User: The target is a helix-turn-helix domain protein from Planococcaceae.

Target sequence: MKKIQGIENLLIYLNSKECPMTEAQIRNLITLRTIPHSQPFGDMLIFDKDHIDWWVTEQRNQLSRLTE

Starting antibody Fv, numbered sequentially along each chain: VH: EVQLVESGAEVKKPGSSVKVSCKASGGTSSRIIISWVRQAPGQGLEWMGRIDINLGTTRYAQKFQGRVTITADESTSTAYMELSSLRSEDTAVYYCARDLTLFFDFTMAYWGQGTTVTVSS VL: QSALTQPASVSGSLGQSVTISCTGTSSDVEELGPVSWYQQHPGKAPNLMIYDTRRIRGVSNRFSGSKSGNTASLTISGLQAEDEADYYCSSDTDDLVTVFGGGTKLTVL

The predicted pose of the binder on its target:
Amino acid sequence: MKKIQGIENLLIYLNSKECPMTEAQIRNLITLRTIPHSQPFGDMLIFDKDHIDWWVTEQRNQLSRLTE
Amino acid sequence: EVQLVESGAEVKKPGSSVKVSCKASGGTSSRIIISWVRQAPGQGLEWMGRIDINLGTTRYAQKFQGRVTITADESTSTAYMELSSLRSEDTAVYYCARDLTLFFDFTMAYWGQGTTVTVSS
Amino acid sequence: QSALTQPASVSGSLGQSVTISCTGTSSDVEELGPVSWYQQHPGKAPNLMIYDTRRIRGVSNRFSGSKSGNTASLTISGLQAEDEADYYCSSDTDDLVTVFGGGTKLTVL
């Protein structure tokens, strides 16, 4: 599926991409508005897989630029 | 070539307030996140708080709750730290630093020159 | 909030190695998260040296970071006179608050 619904499913997806996180970490990223997401219906969180893949890559690139 | 330029030194009386500015320039990211860190003479570093200039969201260290207010002007890429009800123990150098966000963490990659604030009768 | 404990001072002779520890003291922390290391010379702003065991671009390869369990370590090999400075570790809490260790004064003998 192109969309991931909810934090639990996002954590499973991120773990499959070798990027394990906790629910608390994801909620912090949402609060900081640094992780791509949408919230179309009340408390429902939606994550686009292509945007998440881009975000993970960008974090790894930023770390590489900082550290060589 | 990230640069952070802070406002000049201040001498203040107990009970007053001080407001220090930090103007950010350069870098490849449009997202500007600024931490404020102070250091009393001969003492260690104390993190005071953080602001995302673009979103206006803040976090404060518990020690400074009620006395510190961190604000920003996005149009000038400037953060401000205001410390109220000053006491002599607030005499310190006040640094701003630009955070980089790396996944779920912050690291203070670039630092201003520091602003000396002296609180004396 | 988590606290970070550093020794107050360490010393070493020119050309030798020293290690500075940074230990988390919160009862809620099973493993220390990413730790940053800063060097501060007298009268100067701190300078970021290490992020999460990785050396910052441009920092001498004499500086290395490591982490095991609840302790991060900064190792400086081939000590030089200019390494004499204060060193701070930092880490973030789960509520996005940053905490510094108390700092370690390195004296080069």

Every structure and outcome here is predicted, and none comes from measurement.

Imagine a version that differs from this Fv only by heavy L102Y. How does its affinity compare?

Expert: Its predicted affinity is comparable. Heavy Leu102 rests against target Gln62 and Leu63, while tyrosine keeps Leu63 and trades Gln62 for Gln59. Both side chains seem able to cover this stretch of helix, and the starting design remains the current lead.

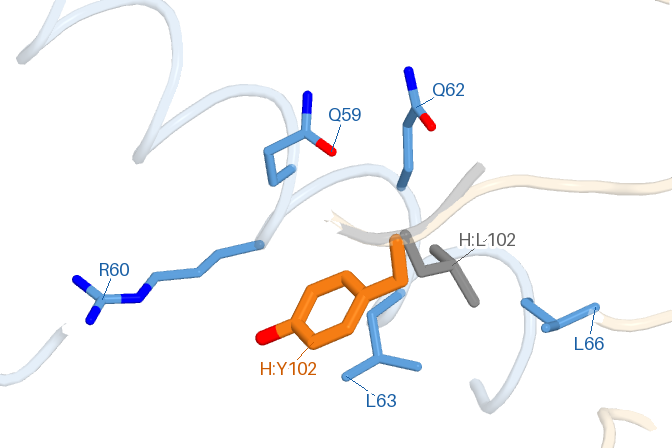
Heavy L102Y beside target Gln59, Gln62 and Leu63, with the old side chain gray, the new one orange and target residues blue. Only one of the repeated predictions is pictured each time, with dashes for its possible hydrogen bonds; the text follows the consensus of the predictions, so the two can differ.

User: Is binding preserved, improved or reduced following heavy F103I?

Expert: Reduced, according to the prediction. Heavy Phe103 lies against target Cys19, Met21, Trp55, Gln59 and Arg60, and its backbone hydrogen-bonds to Gln59. Isoleucine cannot be placed reliably, so its contacts are unknown, but a shorter, branched side chain may fill this largely nonpolar site less well than a flat ring. Phenylalanine stays.

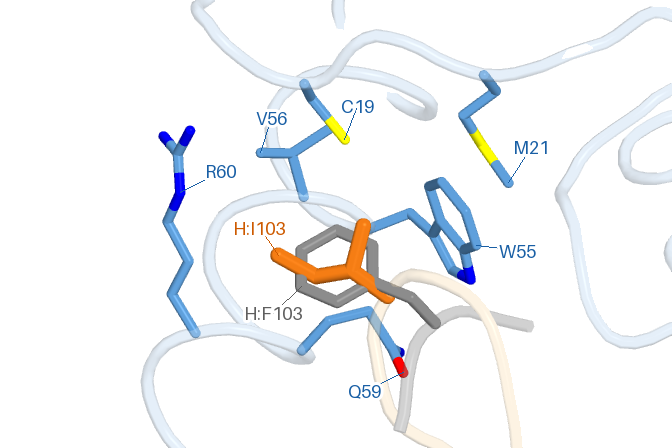
Heavy F103I with target Cys19, Met21, Trp55, Gln59 and Arg60.

User: Would heavy T101L tighten or loosen the grip on the target?

Expert: It is predicted to tighten it greatly. Heavy Thr101 only grazes target Gln59 and Gln62, whereas leucine settles against target Thr34. The longer, nonpolar side chain probably fills space that threonine leaves open. This variant becomes the current lead.

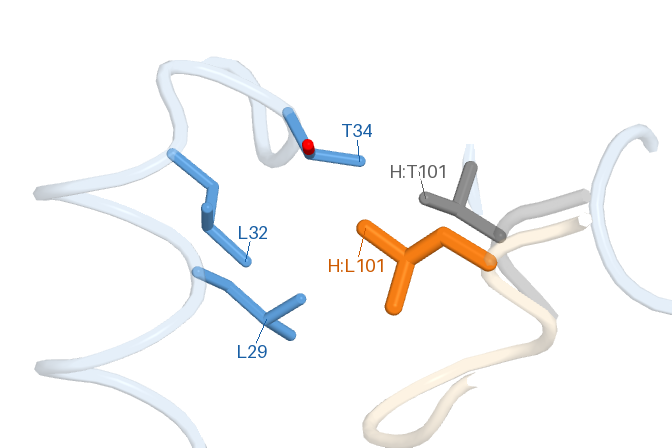
Heavy T101L with target Leu29, Leu32 and Thr34.

User: Is light R55N affinity-enhancing, affinity-reducing or affinity-neutral?

Expert: Affinity-neutral, as modelled. Light Arg55 shares a backbone-to-backbone hydrogen bond with target Glu68, while asparagine just brushes Thr67. Elsewhere, light Tyr51 gains contact with target Leu66, and heavy Phe103 loses target Trp55. These shifts may offset one another, and the edit is not kept.

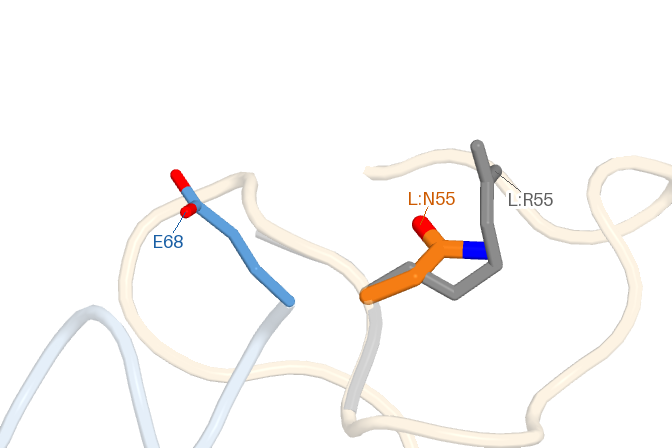
Light R55N with target Glu68.

User: After heavy F104A, how well does the antibody bind?

Expert: It is expected to bind better than before. In the current lead, heavy Phe104 touches target Met21 and Gln25. Alanine sits against Gln25 and Leu29, and light Arg57 gains a hydrogen bond to the backbone of target Thr67. A lone methyl group may let the loop seat more comfortably against the helix. The edit joins heavy T101L in the current lead.

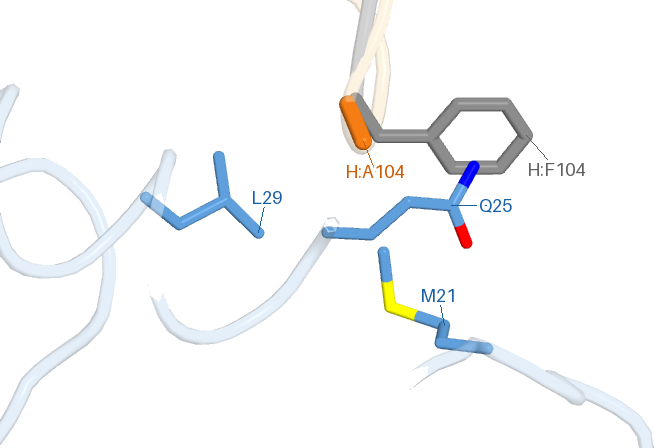
Heavy F104A with target Met21, Gln25 and Leu29.

User: For this step, classify binding after heavy L101S as increased, decreased or unchanged.

Expert: Predicted binding is sharply decreased. Heavy Leu101 now contacts target Leu29 and Thr34, but serine only skims Thr34, Gln59 and Gln62. Also lost are the hydrogen bonds from heavy Arg31 to target Thr34 and from light Arg57 to target Thr67, along with the contact between light Leu48 and target Leu66. Like threonine, serine appears too small and polar for this patch, so leucine stays.

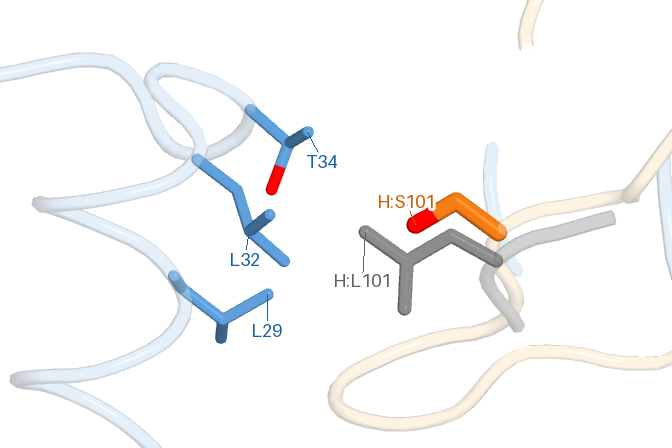
Heavy L101S with target Leu29, Leu32 and Thr34.

User: Suppose the only difference from the current lead is heavy L101F. How does affinity compare?

Expert: Computed affinity is lower. Phenylalanine keeps leucine's contacts with target Leu29 and Thr34 and adds Leu32. However, heavy Phe103 exchanges target Trp55 for Arg60, and light Arg57 loses its bond to target Thr67. The ring may be too bulky or rigid, which suggests that shape matters here as well as hydrophobicity. The current lead stands.

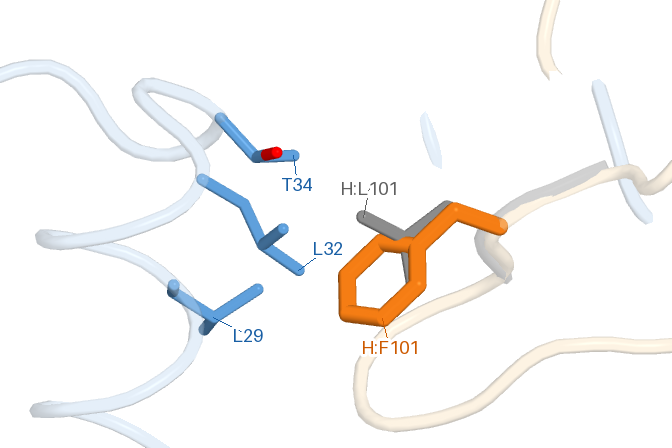
Heavy L101F with target Leu29, Leu32 and Thr34.

User: Does heavy A104R preserve, improve or reduce binding?

Expert: It reduces predicted binding. Heavy Ala104 meets target Gln25 and Leu29, while arginine lies against Met21 and Gln25, as phenylalanine does at this position. Heavy Phe103 also picks up target Arg60. Two large side chains of very different chemistry both trail alanine, so size is the likely problem. Alanine is retained.

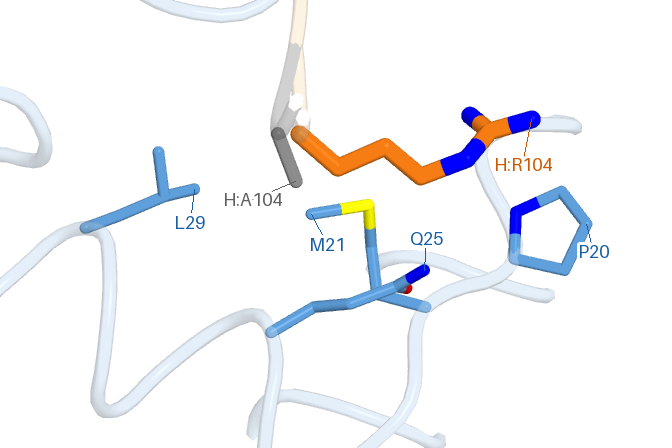
Heavy A104R with target Met21, Gln25 and Leu29.

User: Would heavy R31I make the grip tighter or looser?

Expert: Looser, in the prediction. Heavy Arg31 hydrogen-bonds to target Thr34 and the backbone of Leu32. Isoleucine makes no lasting contact, and light Leu48 loses target Leu66 as well. This edge of the site seems to suit a long hydrogen-bond donor, a role that isoleucine's side chain cannot fill. The edit is dropped.

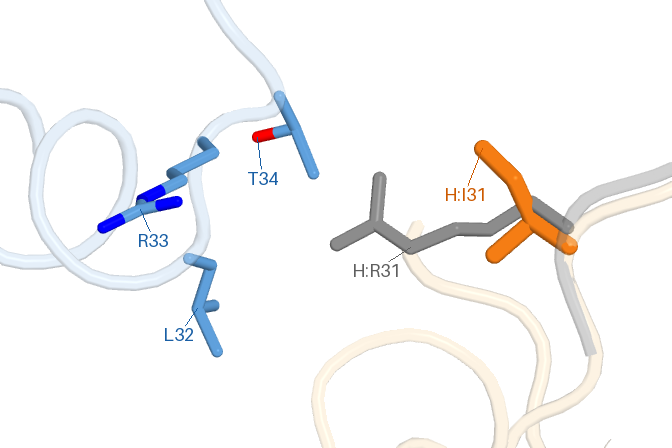
Heavy R31I with target Leu32, Arg33 and Thr34.

User: Categorise heavy I33F: does it enhance affinity, reduce it or leave it alone?

Expert: It enhances modelled affinity. Heavy Ile33 has no stable contact with the target, and phenylalanine only lightly touches target Leu32 and Thr34. Heavy Arg31 swaps its bond with target Thr34 for one to the backbone of Arg33, heavy Phe103 gains target Arg60, and light Leu48 loses target Leu66. The ring may help by positioning its neighbours, though the contacts do not clearly explain the gain. The edit is carried into the current lead.

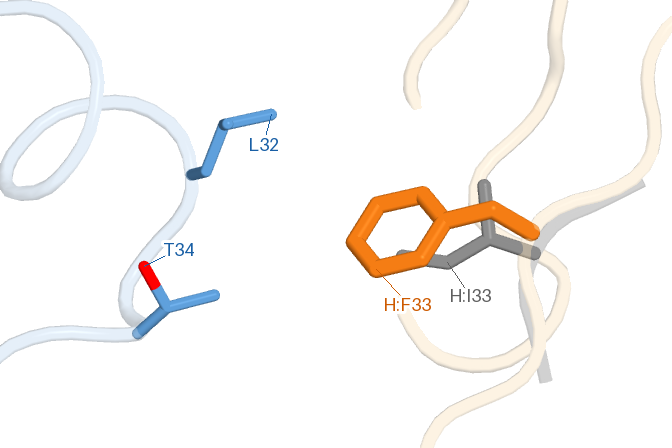
Heavy I33F with target Leu32 and Thr34.

User: How well does the antibody bind with heavy M108L?

Expert: About as well as before, by prediction. Neither methionine nor leucine at heavy position 108 holds a contact with the target, so this conservative swap has little apparent bearing on the interface. Methionine stays.

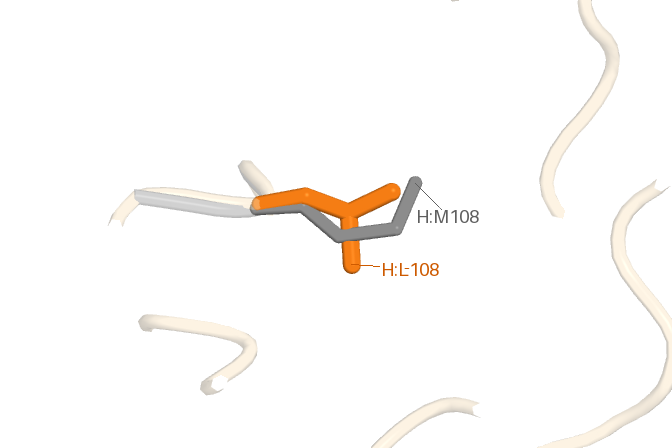
Heavy M108L, with no target residue near enough to be drawn.

User: Is binding increased, decreased or unchanged by light G58T?

Expert: Computed binding is essentially unchanged. The backbone of light Gly58 hydrogen-bonds to target Glu68, while threonine has no persistent contact. The bonds from light Arg55 to target Glu68 and from light Arg57 to target Thr67 also disappear. All involve the very end of the target chain, where flexibility and exposure to water may make them worth little. The current lead keeps glycine.

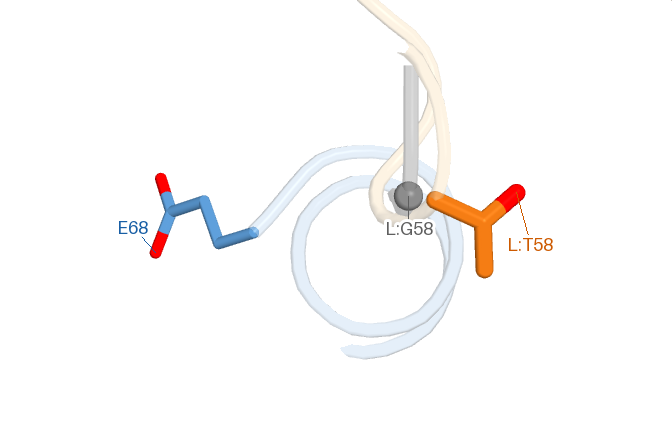
Light G58T with target Glu68.

User: Picture the current lead with just light P34V added. How does its affinity compare?

Expert: Comparable affinity is expected. Neither proline nor valine engages the target steadily. Light Leu96 gains a contact with target Leu32, but with no evident benefit, so the edit is set aside.

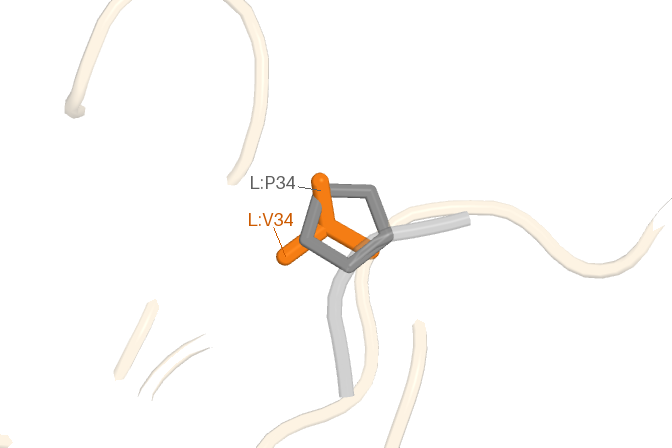
Light P34V, with no target residue close enough to show.

User: In this step, is binding preserved, improved or reduced by light V29D?

Expert: Preserved, as predicted. Light Val29 makes no sustained contact with the target, and neither does aspartate. The new negative charge is probably too far away to matter, and the current lead is unchanged.

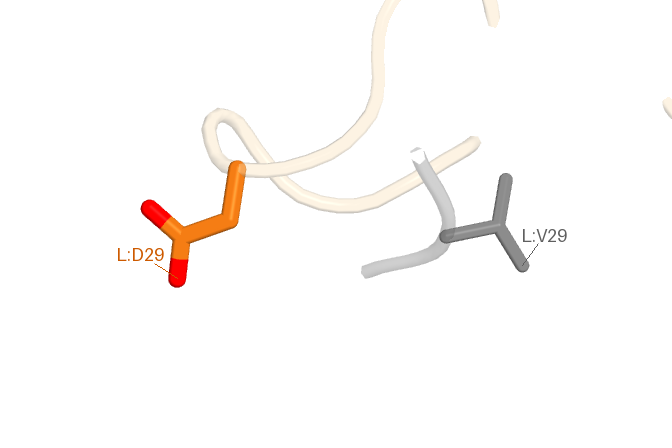
Light V29D, with the old binder laid onto the new pose and no target residue within drawing range.

User: Would light R57L tighten or loosen the grip?

Expert: Neither, the prediction suggests. Light Arg57 hydrogen-bonds to the backbones of target Ser64, Arg65 and Thr67, rests against Glu68, and pairs its own backbone with that of Leu66. Leucine keeps only the backbone pairing. The arginine side chain's bonds may do little more than repay the cost of shedding water and holding it still. The edit is not adopted.

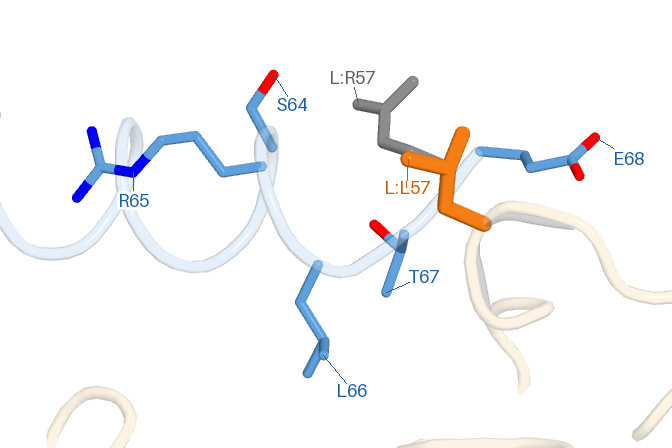
Light R57L with target Ser64, Arg65, Leu66, Thr67 and Glu68.

User: Which design is best overall?

Expert: The one carrying heavy I33F/T101L/F104A. It is predicted to bind far better than the starting design, and its interface is modelled with confidence.

Its sequence: VH: EVQLVESGAEVKKPGSSVKVSCKASGGTSSRIFISWVRQAPGQGLEWMGRIDINLGTTRYAQKFQGRVTITADESTSTAYMELSSLRSEDTAVYYCARDLLLFADFTMAYWGQGTTVTVSS VL: QSALTQPASVSGSLGQSVTISCTGTSSDVEELGPVSWYQQHPGKAPNLMIYDTRRIRGVSNRFSGSKSGNTASLTISGLQAEDEADYYCSSDTDDLVTVFGGGTKLTVL

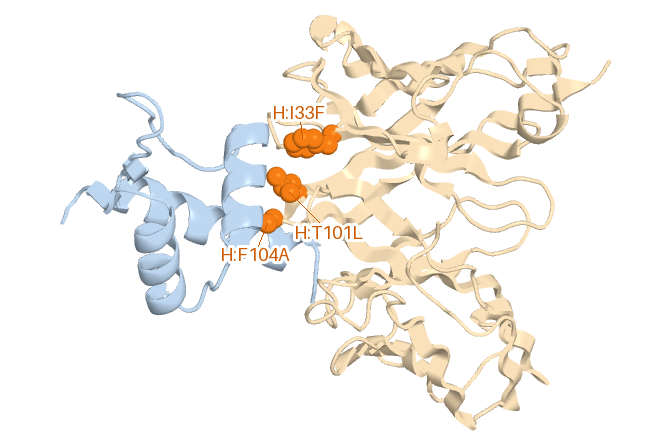
The whole final complex, with the target pale blue, the binder pale orange and the side chains of heavy I33F/T101L/F104A as orange spheres.

User: What does this target want from a binder?

Expert: The predictions favor a nonpolar heavy CDR3 with carefully sized side chains. Heavy position 101 does best with leucine, which lies against target Leu29, Leu32 and Thr34. Heavy 103 prefers an aromatic ring beside target Cys19, Trp55, Gln59 and Arg60, and heavy 104 a small residue against target Gln25 and Leu29. Heavy 102 accepts leucine or tyrosine over target Leu63. In heavy CDR1, the favored pair is arginine at 31, donating hydrogen bonds to the target backbone, and phenylalanine at 33.

Light CDR2 runs along the target's C-terminal end, yet tolerates the single edits tried there even when hydrogen bonds are lost. The predicted penalties all come from heavy-chain edits: avoid small polar residues or phenylalanine at 101, isoleucine in place of the ring at 103, bulk at 104, and a nonpolar replacement for Arg31.